# Side-chain swaps in a minibinder against a CBS domain protein

Our target is a CBS domain containing membrane protein from Actinoplanes sp.

Here is its sequence: MHVEEIMTRPVRTVHPAATVERAAHTMATHDVTALPVVDATGTLVGMVSECDVLQHQLPATPTAPSRPATVAEIMSPFPITARPATDIAVVADTMLEGDVRSMPVVDRGTVVGIVSRRDVLRTLL

And here is our starting minibinder: SKILEEYKEIYRAYFRAQARVYKGLKEKKYKLIREGAPKEIVKLIKKIEYYVNMILHIILEIMNEILDLLEALDELEN

Predicted complex (target, then binder):
């Protein structure tokens, strides 16, 4: 079974210049825990997760920033990805060994979906 | 090839180790931020985190290329 058979699509993405608050809103509105970060040229430049957002927003001491933080400032710039034809067993192993909860699915440079641990677990039910 | 299978398993172990380092760096970074560490200290750990994330990505690419090579070699033997 290939990851393209179980992945979430259409994929919701976020621009690296977007605010962390906007990324959080997008995650909540579309019920997703992670977003591929895609720039204006369509290039995948990172990955931002619900955990990244929550960890950013829980400082022990409040700071006084003059502007909102951007997605680029908190994202993982080298996302762990899968190809559409990647076997779901390989995806599951990558998630386990790499402690990765979501992976963008990339076809020839284009983000075509996202796969989560939940998507993989549904194939076992 | 037994040698390529061994290399794949070596890189898989390295991937796991680097993933642990990456997680630990992220946790340390957010702890430093919460404690109000100087911006220059936070900048240094962010730089290390950036390179560890890059290494993790590269290791996965190597593992994928080894898998592709193993499949291609199996086709030649048949």
């Amino acid at each position: 079974m290939h990851v393209e058979e179980i992945m979430t699509r259409p994929v919701r993405t976020v621009h690296p210049a977007a605010t962390v608050e906007r990324a959080a809103h997008t995650m909540a509105t579309h019920d997703v825990t992670a977003l591929p970060v895609v720039d204006a040229t369509g290039t995948l430049v990172g990955m931002v997760s619900e955990c990244d957002v929550l960890q950013h927003q829980l400082p022990a001491t409040p700071t006084a920033p003059s502007r909102p933080a951007t997605v680029a400032e908190i994202m993982s710039p080298f996302p762990i990805t899968a190809r559409p034809a990647t076997d779901i067993a390989v995806v599951a192993d990558t998630m386990l060994e790499g402690d990765v909860r979501s992976m963008p699915v990339v076809d020839r440079g284009t983000v075509v979906g996202i796969v989560s641990r939940r998507d993989v677990l549904r194939t076992l039910l | 090839s037994k040698i390529l299978e061994e290399y794949k398993e070596i890189y898989r172990a390295y991937f796991r180790a680097q993933a642990r380092v990456y997680k630990g760096l992220k946790e340390k970074k957010y702890k430093l931020i919460r404690e109000g560490a100087p911006k220059e200290i936070v900048k240094l750990i962010k730089k290390i985190e950036y390179y560890v994330n890059m290494i993790l990505h590269i290791i996965l690419e190597i593992m994928n290329e080894i898998l592709d090579l193993l499949e291609a070699l199996d086709e030649l033997e048949n």

Nobody has measured binding here; every structure and effect I describe is a computed prediction.

## Leu60Gln

If I had to sum up the prediction for Leu60Gln in a word, it'd be better. On the binder's second helix, Leu60 rests against target Ile80. Glutamine keeps that contact and adds a hydrogen bond to the backbone of target Thr81, which probably explains the gain. This design becomes our reference, the one we build on and compare against.

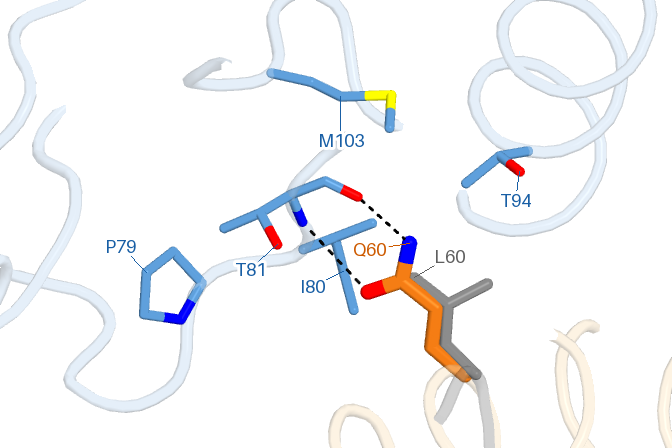
Leu60Gln near target Ile80 and Thr81, with the old side chain gray, the new one orange and target residues blue. Dashes in these pictures mark polar contacts in a single prediction; the text follows the consensus of the predictions, so the two can differ.

## Tyr30Asp

For the Tyr30Asp variant, predicted binding deteriorates sharply. Both side chains, on the binder's first helix, touch target Gln55, so the contacts alone don't explain it. Perhaps a short, negative side chain is a poor substitute for a ring near target Asp52. We keep tyrosine.

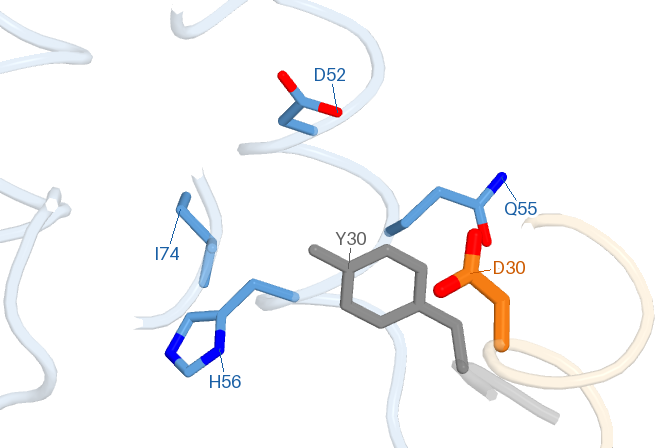
Tyr30Asp with target Asp52, Gln55, His56 and Ile74.

## Asn53Leu

The Asn53Leu variant's modelled grip on the target is far looser than before. From the second helix, Asn53 hydrogen-bonds to the backbone of target Phe78. Leucine lies against target Pro77 and Phe78 but cannot make that bond. The binder shifts, its arginines rearrange their salt bridges, and its Phe15 leaves target Ile80. I suspect the amide helps position the helix, and it stays.

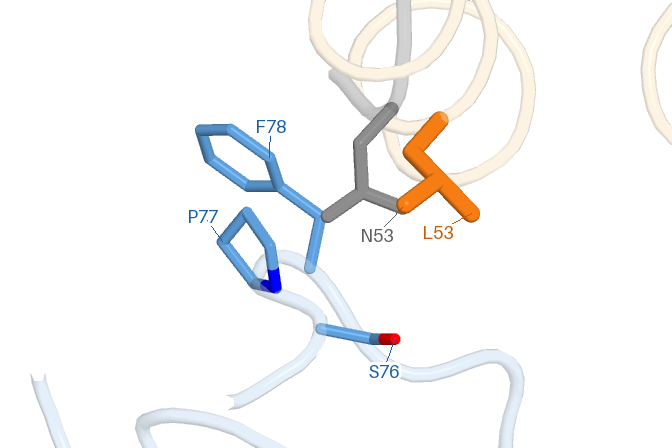
Asn53Leu beside target Ser76, Pro77 and Phe78.

## Tyr22Asn

Tyr22Asn is predicted to be favorable for binding. This first-helix position trades a hydrogen bond to target Ser76 for contact with Ile80, and the binder resettles. Binder Tyr11 now reaches target Val90; binder Arg12 leaves target Glu97 and picks up Ala89 and Val90; binder Phe15 loses target Thr94. Removing the bulky ring may allow a better overall fit. Our reference now carries Asn22 and Gln60.

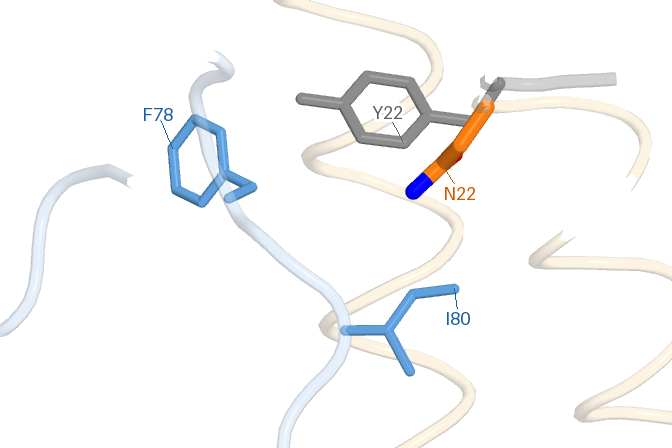
Tyr22Asn near target Phe78 and Ile80, with the old binder laid onto the new pose.

## His57Arg

Carrying His57Arg, the modelled complex appears about as stable as the reference. Either side chain can donate a hydrogen bond from the second helix to the backbone of target Pro79, which may be why they perform alike. Arginine also touches target Phe78, without evident benefit, so histidine stays.

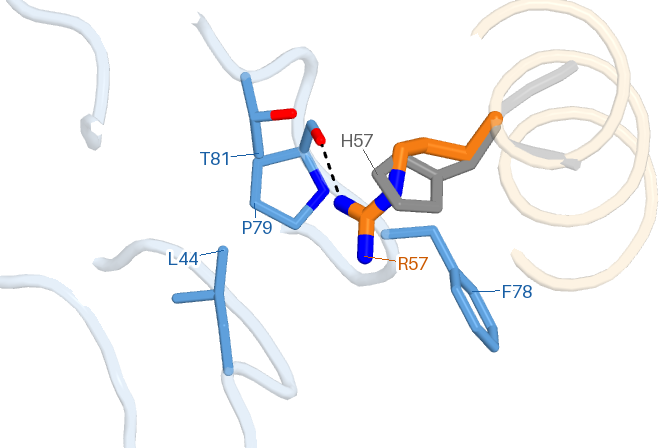
His57Arg with target Phe78, Pro79 and Thr81.

## Lys23His

My word for the predicted effect of Lys23His would be neutral. Lys23, on the first helix, leans on the target's loop at Gly98 and Asp99. Histidine does too, and adds a hydrogen bond to the Gly98 backbone. An extra bond doesn't always pay, and we keep lysine.

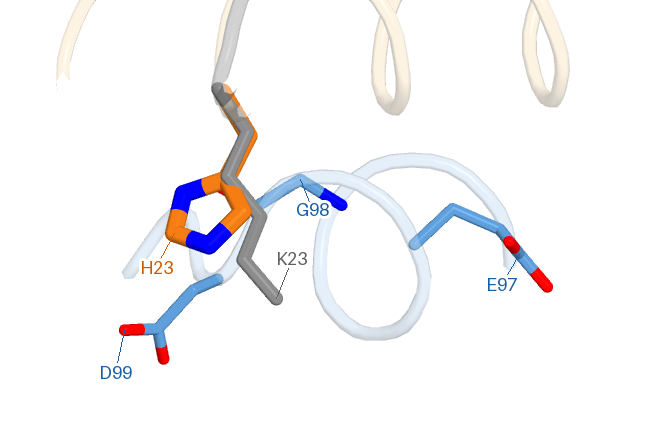
Lys23His beside target Glu97, Gly98 and Asp99.

## Glu49Lys

For the Glu49Lys variant, binding is expected to persist essentially unchanged. The second helix's Glu49 sits against target Pro77, whereas lysine only grazes Ser76. Binder Lys26 loses its links to target Asp52 and Ser76, and binder Asn53 its bond to the Pro77 backbone, while binder His57 gains contact with target Phe78. The contacts don't tell us why those losses cost so little. The reference stands.

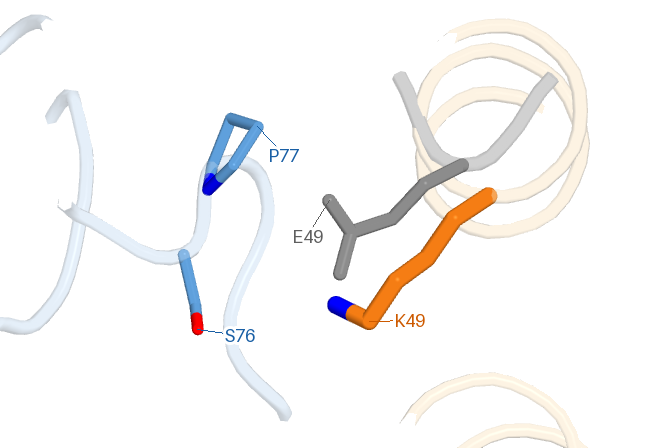
Glu49Lys next to target Ser76 and Pro77.

## Leu67Trp

The Leu67Trp variant's predicted grip is no tighter or looser than before. Late in the second helix, leucine and tryptophan both merely brush target Arg83, although binder His57 again picks up target Phe78. The large ring seems to find little to cover at this edge, so we leave it out.

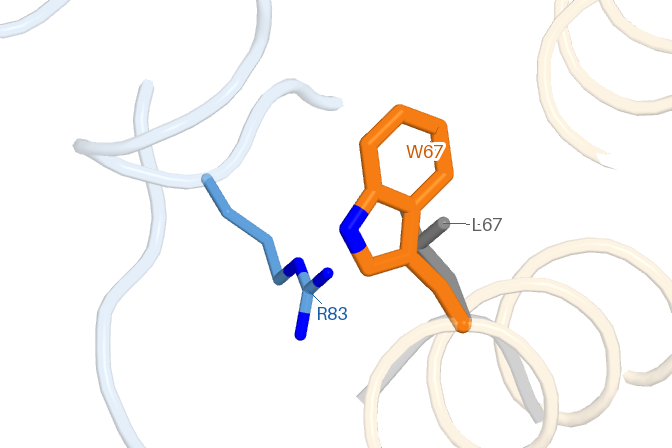
Leu67Trp and target Arg83.

## Phe15Tyr

Phe15Tyr comes out neutral for predicted binding. Both rings reach from the first helix onto target Ile80 and Val90, though binder Arg12 slips off Val90. Presumably the ring is what this hydrophobic patch needs, and the hydroxyl adds little. We keep phenylalanine.

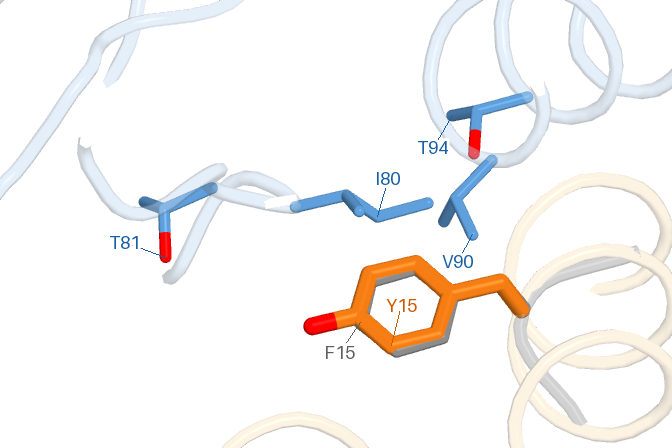
Phe15Tyr among target Ile80, Val90 and Thr94.

## Asp68Leu

With Asp68Leu, the computed complex looks about as stable as the reference. Asp68, on the second helix, forms a salt bridge with target Arg83; leucine simply rests against it. Either that bridge is worth little or the packing compensates. Aspartate stays.

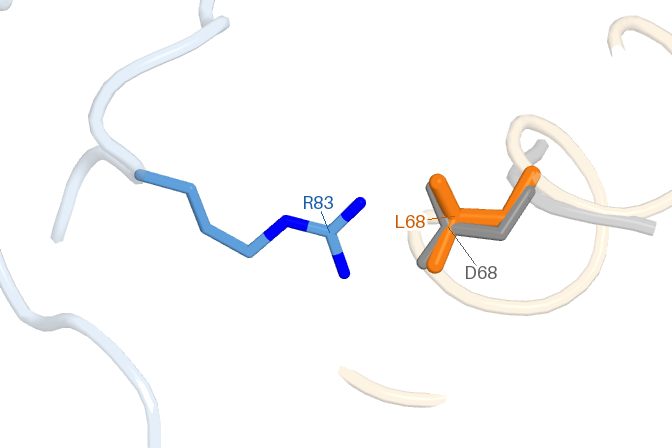
Asp68Leu beside target Arg83.

## Arg12Leu

In a word, the prediction for Arg12Leu is worse. From the first helix, Arg12 lies along target Ala89 and Val90 and forms a salt bridge with Asp93. Leucine keeps only a nonpolar touch on Asp93. Binder Tyr11 and Ala19 also come away from target Val90 and Thr94, respectively. Both charge and reach seem useful here, and we keep arginine.

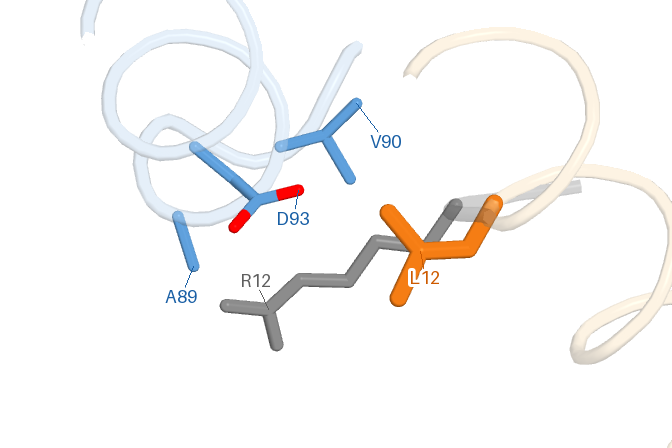
Arg12Leu with target Ala89, Val90 and Asp93.

## Glu49Tyr

For the Glu49Tyr variant, modelled binding stays about the same. Tyrosine retains glutamate's contact with target Pro77 and adds packing and a hydrogen bond at Ser76. Binder Asn53 and His57 gain target Phe78, while binder Asn22 loses target Ile80. With acidic, basic and aromatic residues faring alike, this position looks tolerant. We stay with glutamate.

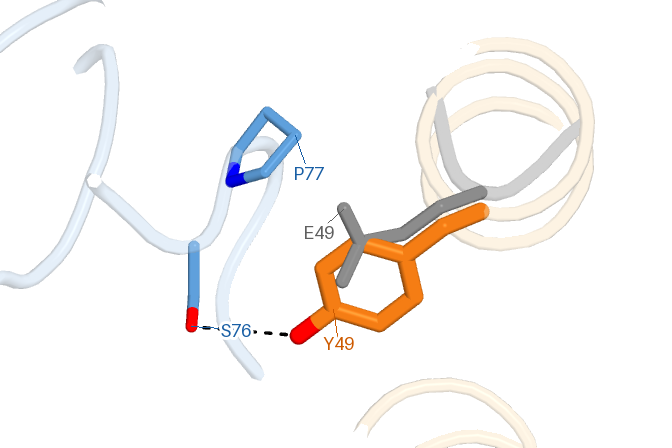
Glu49Tyr next to target Ser76 and Pro77.

## Asn64Arg

The Asn64Arg variant's computed grip is looser than before. Asn64, on the second helix, touches target Arg83; arginine does too, but brings positive charges together. Binder Gln60 also loses its hydrogen bonds to target Thr81. My reading is that repulsion disturbs that neighboring anchor. We keep asparagine.

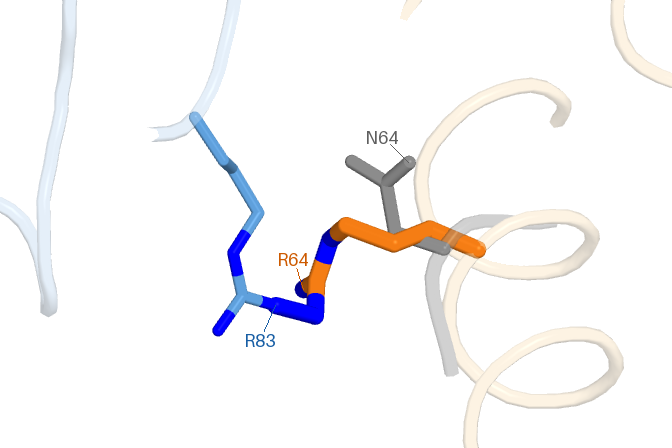
Arg83 of the target beside the Asn64Arg swap.

## Arg16Leu

Arg16Leu is predicted to be strongly unfavorable for binding. On the first helix, leucine still meets target Asp93 and Glu97, but the salt bridge to Asp93 is gone. Binder Tyr11 and Arg12 lose target Val90, and Arg12 loses Ala89 too. The charge pair probably holds this stretch against the target's acidic helix, so arginine stays.

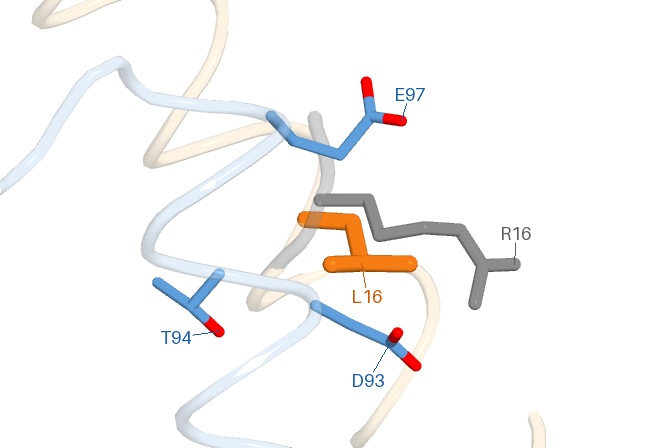
Arg16Leu with target Asp93, Thr94 and Glu97.

## Ala19Asn

Carrying Ala19Asn, the predicted complex appears far less stable than the reference. The first helix's Ala19 tucks against target Thr94 and Glu97. Asparagine reaches target Ile80 and Val100 and hydrogen-bonds to the Thr94 backbone. But binder Arg12 loses packing against target Ala89 and Asp93, and binder Lys23 against target Gly98. The larger side chain may wedge the surfaces apart. We keep alanine.

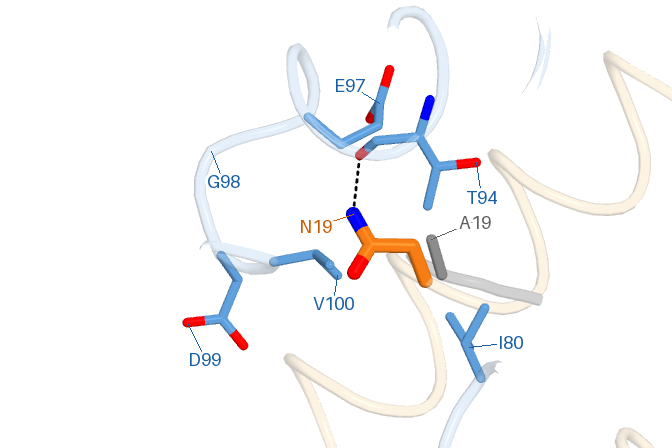
Ala19Asn among target Ile80, Thr94, Glu97 and Val100.

## Ile33Val

If I had to give Ile33Val's predicted effect one word, it'd be neutral. Ile33, on the first helix, hardly reaches target Pro59, and the shorter valine makes no lasting contact. There seems little to lose, and the reference is unchanged.

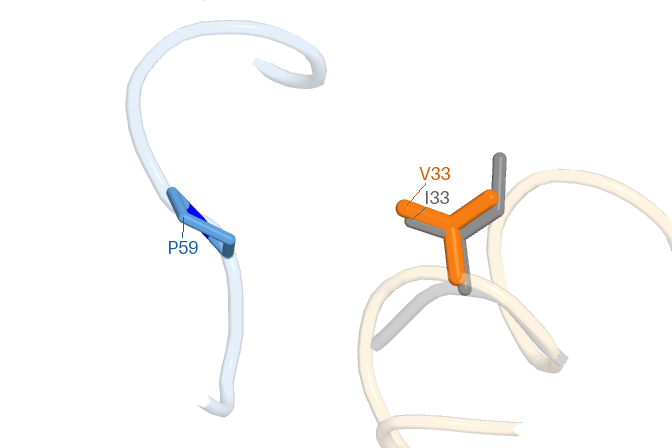
Ile33Val and target Pro59.

## Arg12Trp

For the Arg12Trp variant, binding is expected to deteriorate badly. Tryptophan covers target Ala89, Val90 and Asp93 as arginine does, but offers Asp93 a hydrogen bond in place of a salt bridge. As with leucine, binder Tyr11 and Ala19 lose target Val90 and Thr94. Missing charge plausibly hurts both variants, and the rigid ring may add to the cost. Arginine stays.

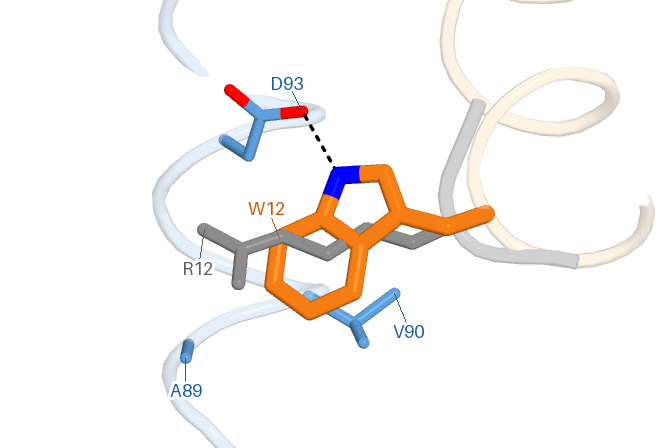
Arg12Trp with target Ala89, Val90 and Asp93.

## Leu60Gln and Tyr22Asn together

Our best design carries just Leu60Gln and Tyr22Asn. It is predicted to bind far better than the start, with a confidently modelled interface.

Here is its sequence: SKILEEYKEIYRAYFRAQARVNKGLKEKKYKLIREGAPKEIVKLIKKIEYYVNMILHIIQEIMNEILDLLEALDELEN

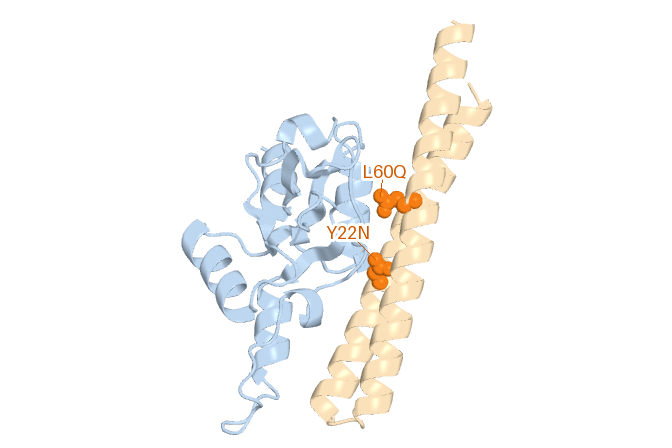
The whole final complex, target pale blue and binder pale orange, with side chains that differ from the start as orange spheres.

So what does this target want? On the binder's first helix, the predictions favor arginines at 12 and 16 facing target Asp93, and a small alanine at 19. They prefer asparagine to tyrosine at 22, keep tyrosine at 30, and accept either phenylalanine or tyrosine at 15, over target Ile80 and Val90.

On the second helix, they favor polar side chains that hydrogen-bond to the target's loop backbone from Pro77 to Thr81: asparagine at 53, histidine or arginine at 57, and glutamine at 60. Binder positions 23, 33, 49, 67 and 68 tolerate the swaps tried, without gain.

The predictions argue against removing the binder's charge at 12 or 16, enlarging 19, or placing aspartate at 30, leucine at 53, or a positive charge at 64 beside target Arg83. And they favor judging each swap across the whole interface, because a side chain can gain contacts while its neighbors lose theirs.